# Mutating a minibinder against a Pseudomonas DUF4946 protein

The surface the binder covers spans a helix, several strands and neighbouring loops of a DUF4946 domain-containing protein from Pseudomonas. It combines aromatic and aliphatic side chains with charges of both signs. The binder is a 70-residue miniprotein that reaches it with two helices. All structures and binding effects described here come from computer prediction, not from experiment.

Target sequence: MFRPLPSLFVLLFTVASSVDAGAAEPQVTWPQGWIIESLPADAPVPAKGPSRQRATKNDASGNAVMVMELTASPVEPDHLVNLQGVLLEMRKSIQKDFFQGGYQSVCNKIHASVLGGASALETTCTITQNGRHVLSQTLVAALNEGNAYVLSYAGQAQVFVESQDEIQSVRNSLKL

Starting binder: MSSDDDSRTLSERIKMRKLRIDNLEDNLALAKIIQAAQGDTPEIRKVMAELRKELAEEIALLEEEEEEEQ

A model of the two together, with the target as the first chain:
Amino acid sequence: MFRPLPSLFVLLFTVASSVDAGAAEPQVTWPQGWIIESLPADAPVPAKGPSRQRATKNDASGNAVMVMELTASPVEPDHLVNLQGVLLEMRKSIQKDFFQGGYQSVCNKIHASVLGGASALETTCTITQNGRHVLSQTLVAALNEGNAYVLSYAGQAQVFVESQDEIQSVRNSLKL
Amino acid sequence: MSSDDDSRTLSERIKMRKLRIDNLEDNLALAKIIQAAQGDTPEIRKVMAELRKELAEEIALLEEEEEEEQ
Repeated sequence: MFRPLPSLFVLLFTVASSVDAGAAEPQVTWPQGWIIESLPADAPVPAKGPSRQRATKNDASGNAVMVMELTASPVEPDHLVNLQGVLLEMRKSIQKDFFQGGYQSVCNKIHASVLGGASALETTCTITQNGRHVLSQTLVAALNEGNAYVLSYAGQAQVFVESQDEIQSVRNSLKL
Repeated sequence: MSSDDDSRTLSERIKMRKLRIDNLEDNLALAKIIQAAQGDTPEIRKVMAELRKELAEEIALLEEEEEEEQ
């Protein structure tokens, strides 16, 4: 004997329950053919705390030419998060780590954007060597329901331009 | 015995070190993307070598701090 509510409901969404990780586990659809990896936080049981998902686009030789990464970090209730400060520090980290190879990073003004329906701040940086454009990177940061989210994506100069439709599809798929 | 004058707690230092480790891993991924475009140049080899060196140092320090935290 079974209930009037068919048990099919229960069985069907046990498969889809991967998206039911609460506010700390965002939904995203990565582009077809990209290599996907998750970098789990040190969580003993359920995946609580920071999470990282990374998608990598390879060329025909198997070399990485583009990467996208989504990071979700819980924010303690009484802490104020300065999203502009977060983006500025990420930009400084790139400059610090690449400068000794003769690379320079120049970024546009941090500006308002949207990430998964939430208000966000965004900046795009161009990395050059001897005036040649070698890499582009976009950083997007948002707060939503007690979590800080960062979407970063970077690629070779031409690949970044060619991948705009894939990037937009990822951004449109994102649910925080 | 602590010789540090750092005002941060051990827990805060661990959090900051984990963030730096994540940034180093991300920058290493970017360096590999640049290398795919330019080839194995001395410039990108130097960037990658320094990233790997600093990453190993930060991981070792994190392990020491986590042992201290229990």

Every mutation is in the binder, and each variant is built on and compared with the current lead, initially the starting design.

## The charged face of the first helix

Q: What happens with asparagine in place of Asp22?

A: The mutation is predicted to be neutral, so the starting design stays. Asp22 forms a salt bridge with the target's Arg52, and asparagine substitutes a hydrogen bond while still lying against it. The negative charge appears dispensable here.

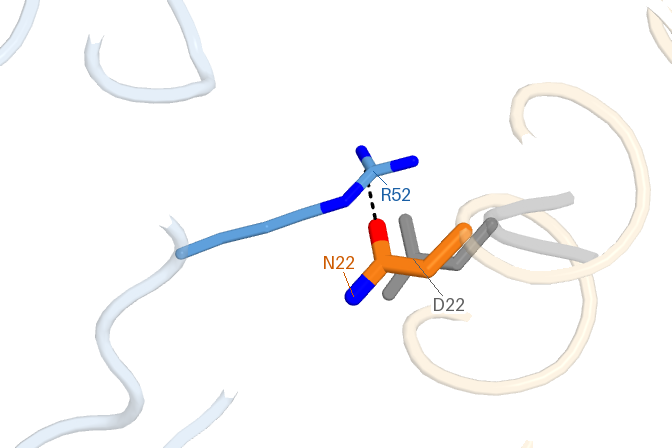
Asparagine in place of Asp22 beside target Arg52, with the old side chain gray, the new one orange and target residues blue, as in all close-ups. Here and below, any dashes link polar atoms that lie close in one sampled model; a bond that most other predictions lack is treated as absent in the text.

Q: What about aspartate in place of Glu25 and asparagine in place of Asp26, with arginine in place of Glu43 on the second helix?

A: This variant is predicted to be strongly deleterious and is dropped. Glu25 pairs with the target's Arg52, and Asp26 with its Arg52 and Arg54, though close to the like charge of its Glu69. The replacements lose these salt bridges, while Arg43 leaves target Gly101 and only grazes Gln100. The binder shifts, and its Gln38 and Val47 let go of target Tyr103. Lost charge pairing may contribute, but no single mutation can be blamed.

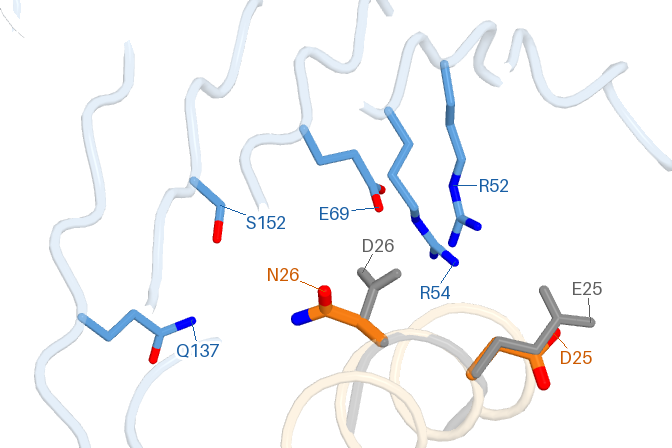
Asparagine in place of Asp26 and aspartate in place of Glu25, with target Arg52, Arg54, Glu69, Gln137 and Ser152.

## The second helix and the target's Tyr103

Q: How does histidine in place of Glu43 fare alone?

A: The predicted effect is neutral, and glutamate stays. Glu43 rests on the target's loop at Gly101. Histidine does too, adding a hydrogen bond to that backbone and packing against target Tyr103. Extra contacts need not make a better design.

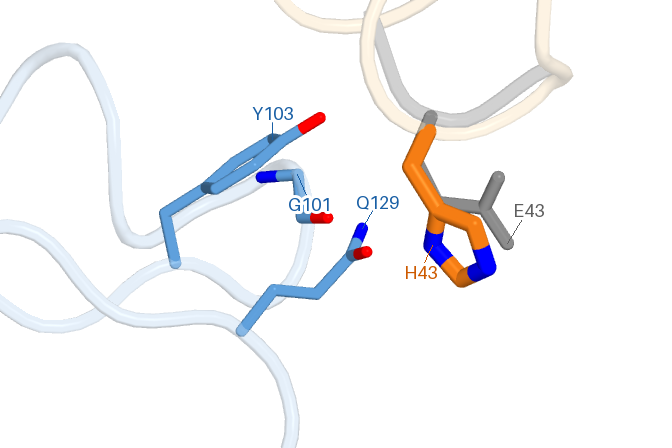
Histidine in place of Glu43, with target Gly101, Tyr103 and Gln129.

Q: And tryptophan in place of its neighbour, Ile44?

A: It is predicted to be deleterious and is not kept. Isoleucine packs against the target's Tyr103, which tryptophan hardly reaches despite its size. The broad, rigid ring probably cannot settle where the compact branched chain does.

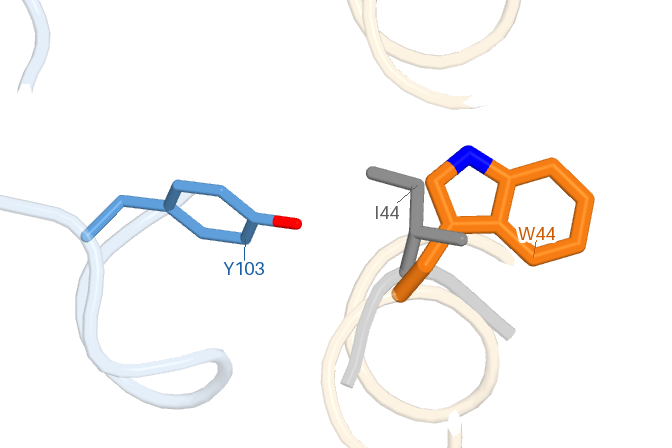
Tryptophan in place of Ile44, beside target Tyr103.

## Along the first helix

Q: What does phenylalanine in place of Leu19 do?

A: This mutation is predicted to be beneficial, and the variant becomes the current lead. Leucine has no lasting contact with the target, whereas phenylalanine lies against Glu89 and Met90 on the target's helix. The ring plausibly reaches nonpolar surface that leucine misses, and methionine is a good partner for aromatics.

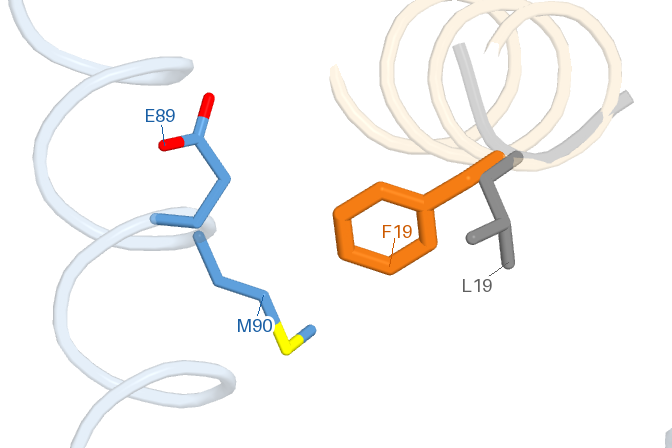
Phenylalanine in place of Leu19, with target Glu89 and Met90.

Q: Suppose we put valine in place of Asp26, tyrosine in place of Ile34 and glutamate in place of Gln38?

A: The combination is predicted to be highly deleterious, and the current lead stands. Val26 touches the target's Glu69 but forfeits the salt bridges to its arginines. Tyr34 keeps target Tyr103, Val134 and Leu135 and hydrogen-bonds to Gln129, but loses Phe98. Glu38 trades hydrogen bonds with target Tyr103 and Gln129 for a salt bridge with Arg132. The binder shifts, suggesting that the new polar contacts do not make up for the disturbed fit.

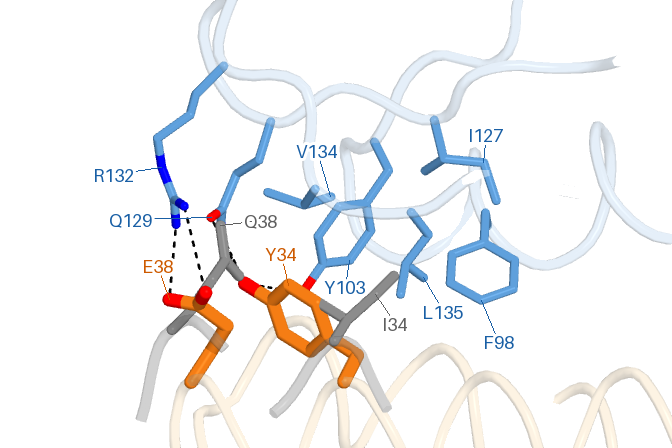
Tyrosine in place of Ile34 and glutamate in place of Gln38, with target Phe98, Tyr103, Ile127, Gln129, Arg132, Val134 and Leu135.

Q: Does isoleucine in place of Lys15 matter?

A: Yes, it is predicted to be deleterious, so lysine stays. Neither side chain holds a steady contact with the target. Elsewhere, binder Phe19 loses target Glu89 and binder Arg20 loses its salt bridge with target Asp97. The effect seems indirect, and the contacts do not reveal its cause.

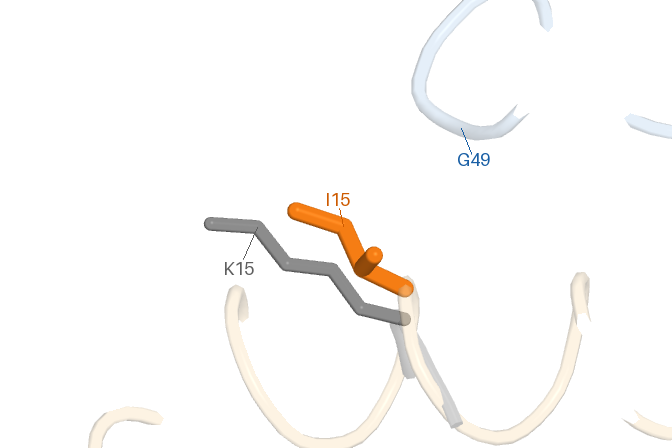
Isoleucine in place of Lys15 near target Gly49, with the old binder overlaid on the new pose.

Q: What follows from arginine in place of Asp26, alanine in place of Leu30 and glycine in place of Ala37?

A: Together they are predicted to be beneficial, and all three join Phe19 in the current lead. Arg26 gives up aspartate's pairing with the target's arginines, but forms a salt bridge with its Glu69, packs against Met90 and hydrogen-bonds to Ser152. Ala30 keeps target Leu135 while losing Phe98, Gly37 retains only a faint touch on target Gln156, and binder Gln38 gains packing on target Val134. Turning repulsion from Glu69 into attraction is an appealing explanation, and the smaller residues may allow a closer fit, but their contributions cannot be separated.

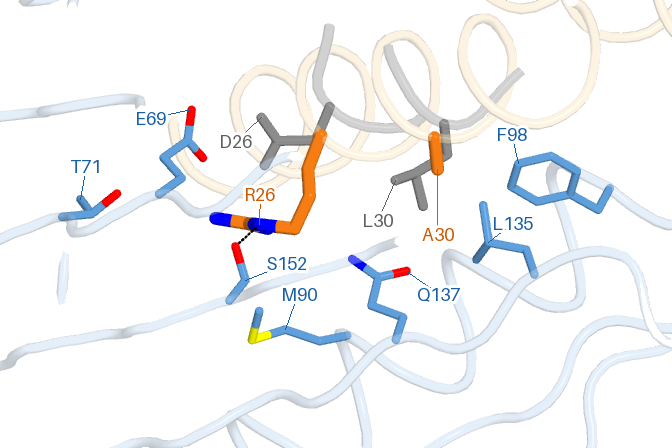
Arginine in place of Asp26 and alanine in place of Leu30, with target Glu69, Thr71, Met90, Phe98, Leu135, Gln137 and Ser152.

Q: What if we combine valine in place of Lys18, tyrosine in place of Ile33 and leucine in place of Glu43?

A: The prediction is strongly deleterious, and none is kept. Ile33 nestles among target residues Ala64 to Val67, Leu135, Gly155 and Gln156, with a backbone hydrogen bond to Gln156. The variant binds in a different orientation in the model, with Tyr33 over at target Gly85, Val86 and Glu89. Val18, whose predecessor has no steady partner, lands on target Phe98 and Tyr103, and Leu43 moves from target Gly101 and Tyr103 to Gly49 and Pro50. Tyrosine may be too large for the isoleucine's niche, though it is not tried alone.

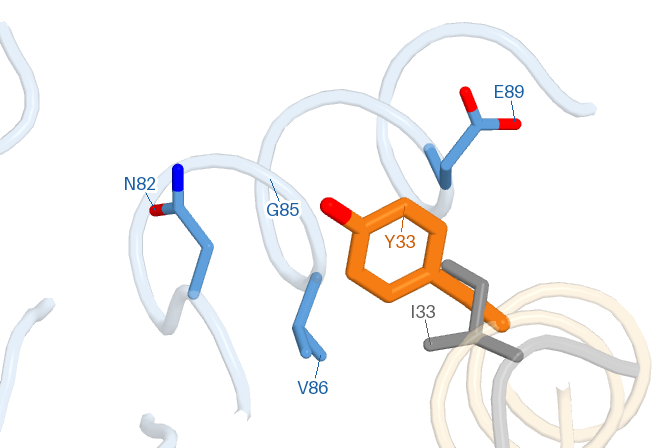
Tyrosine in place of Ile33 with target Asn82, Gly85, Val86 and Glu89, the old binder overlaid on the new pose.

Q: How about tryptophan in place of Arg8, phenylalanine in place of Lys18 and isoleucine in place of Asp22?

A: These are predicted to be neutral overall, leaving the current lead unchanged. Position 8, in a loop, engages the target with neither residue. Phe18 gains packing on target Gly49 and Pro50, and Ile22 exchanges the Arg52 salt bridge for packing on Pro50 and Arg52. Meanwhile, binder Arg20 loses its bonds to target Ser93 and Asp97. Gains and losses may cancel.

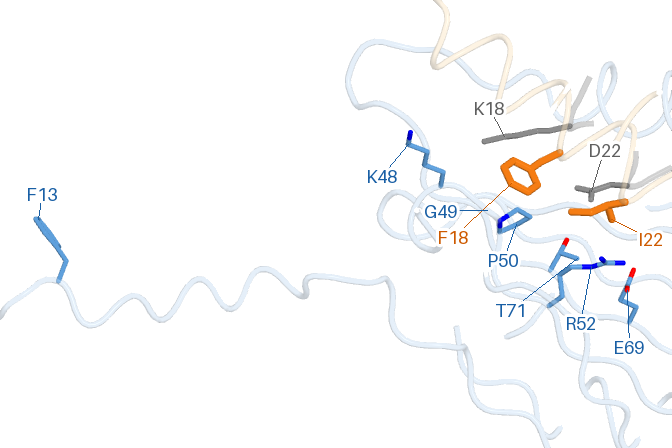
Phenylalanine in place of Lys18 and isoleucine in place of Asp22, with target Phe13, Lys48, Gly49, Pro50, Arg52, Glu69 and Thr71.

## The rim and the binder's amino end

Q: What comes of alanine in place of Glu50, on the second helix?

A: A neutral result is predicted, and Glu50 remains. It leans on the target's Gln100, which alanine only brushes, so that contact seems to add little.

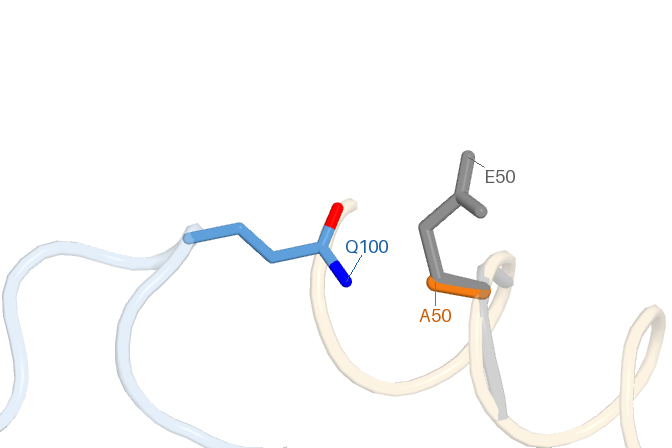
Alanine in place of Glu50, beside target Gln100.

Q: And arginine in place of Lys32, on the first helix?

A: This too is predicted to be neutral and is left behind. Lysine skims the target's Ala64, while arginine comes near the like charge of its Arg54, apparently at little cost.

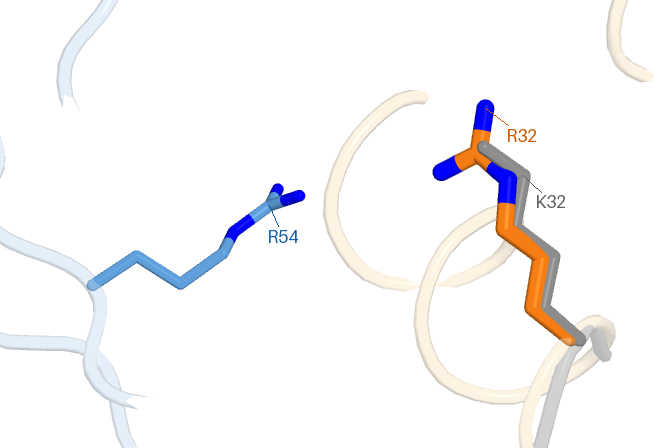
Arginine in place of Lys32, with target Arg54.

Q: What about leucine in place of that same Lys32?

A: Again the predicted effect is neutral, so lysine stays. Leucine skims target Ala64 just as lysine does, suggesting an undemanding position. Binder Arg20 loses its bonds to target Ser93 and Asp97, so these may not be essential.

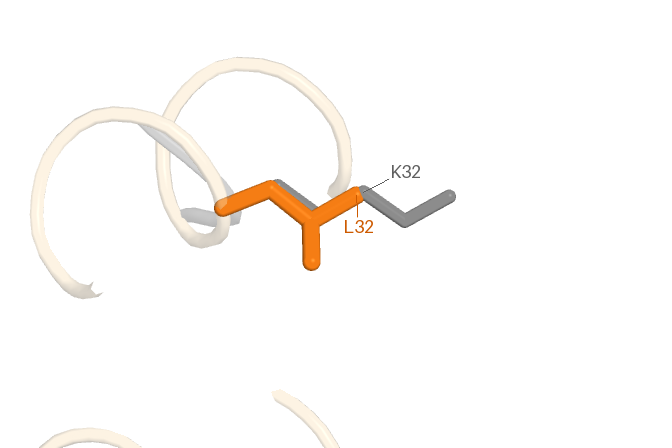
Leucine in place of Lys32, with no target residue near enough to draw.

Q: What happens with lysine in place of Arg8, in the loop?

A: The swap is predicted to be neutral and is not adopted. It preserves the charge, and neither residue holds on to the target.

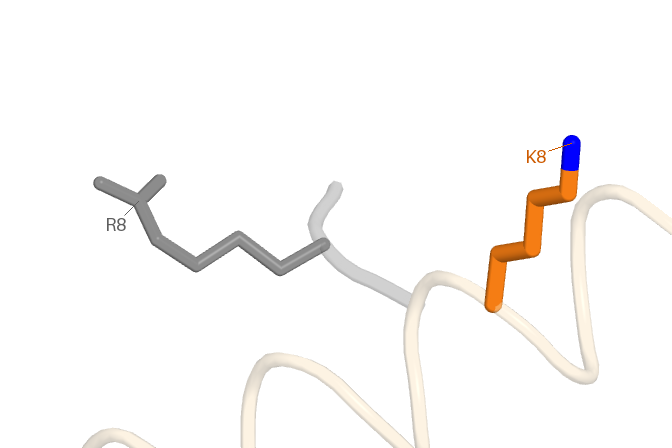
Lysine in place of Arg8, with the old binder overlaid on the new pose and no target residue near enough to draw.

Q: And tyrosine in place of Glu12, early in the first helix?

A: It is predicted to be neutral, and the current lead holds. Like glutamate, tyrosine finds no steady partner on the target, so its ring presumably has nothing to contribute.

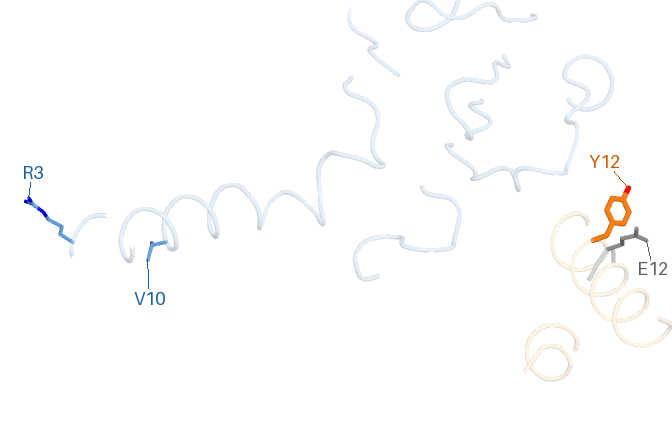
Tyrosine in place of Glu12, with target Arg3 and Val10.

## The assembled interface

The best design overall carries Phe19, Arg26, Ala30 and Gly37. It is predicted to bind better than the starting design, and its interface is modelled with confidence.

Final binder: MSSDDDSRTLSERIKMRKFRIDNLERNLAAAKIIQAGQGDTPEIRKVMAELRKELAEEIALLEEEEEEEQ

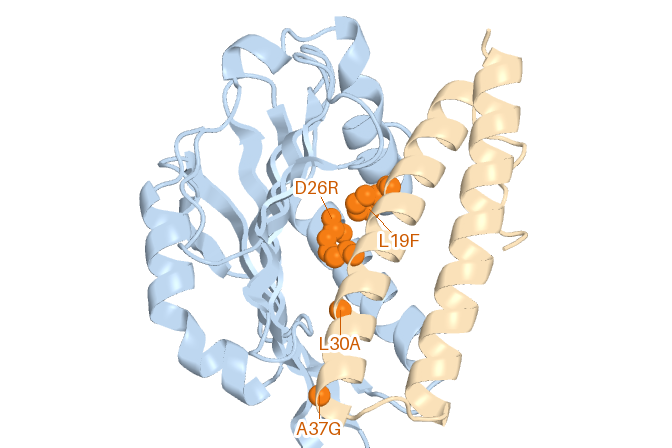
The whole final complex, with the target pale blue, the binder pale orange and side chains that differ from the start as orange spheres.

What does this target want? The predictions favor compact hydrophobic residues at binder positions 33, 34, 44 and 47, with Ile33 against the target's strands and the others around its Phe98 and Tyr103. They favor an aromatic ring at 19, over target Val86, Glu89 and Met90. Arginine at 26, paired with target Glu69, is favored in the company of small residues at 30 and 37. The best design also retains polar partners for the target: Glu25 for Arg52, Asn27 for Ser93 and Asp97, Gln38 for Tyr103 and Gln129, and Glu54 for Lys96. Binder positions 8, 12, 22, 32 and 50 tolerate the substitutions tried.

The predictions argue against tryptophan at 44 and isoleucine at 15. Less certainly, since these appear only in combinations, they discourage tyrosine at 33 or 34, glutamate at 38, a shorter acid at 25 and an uncharged residue at 26.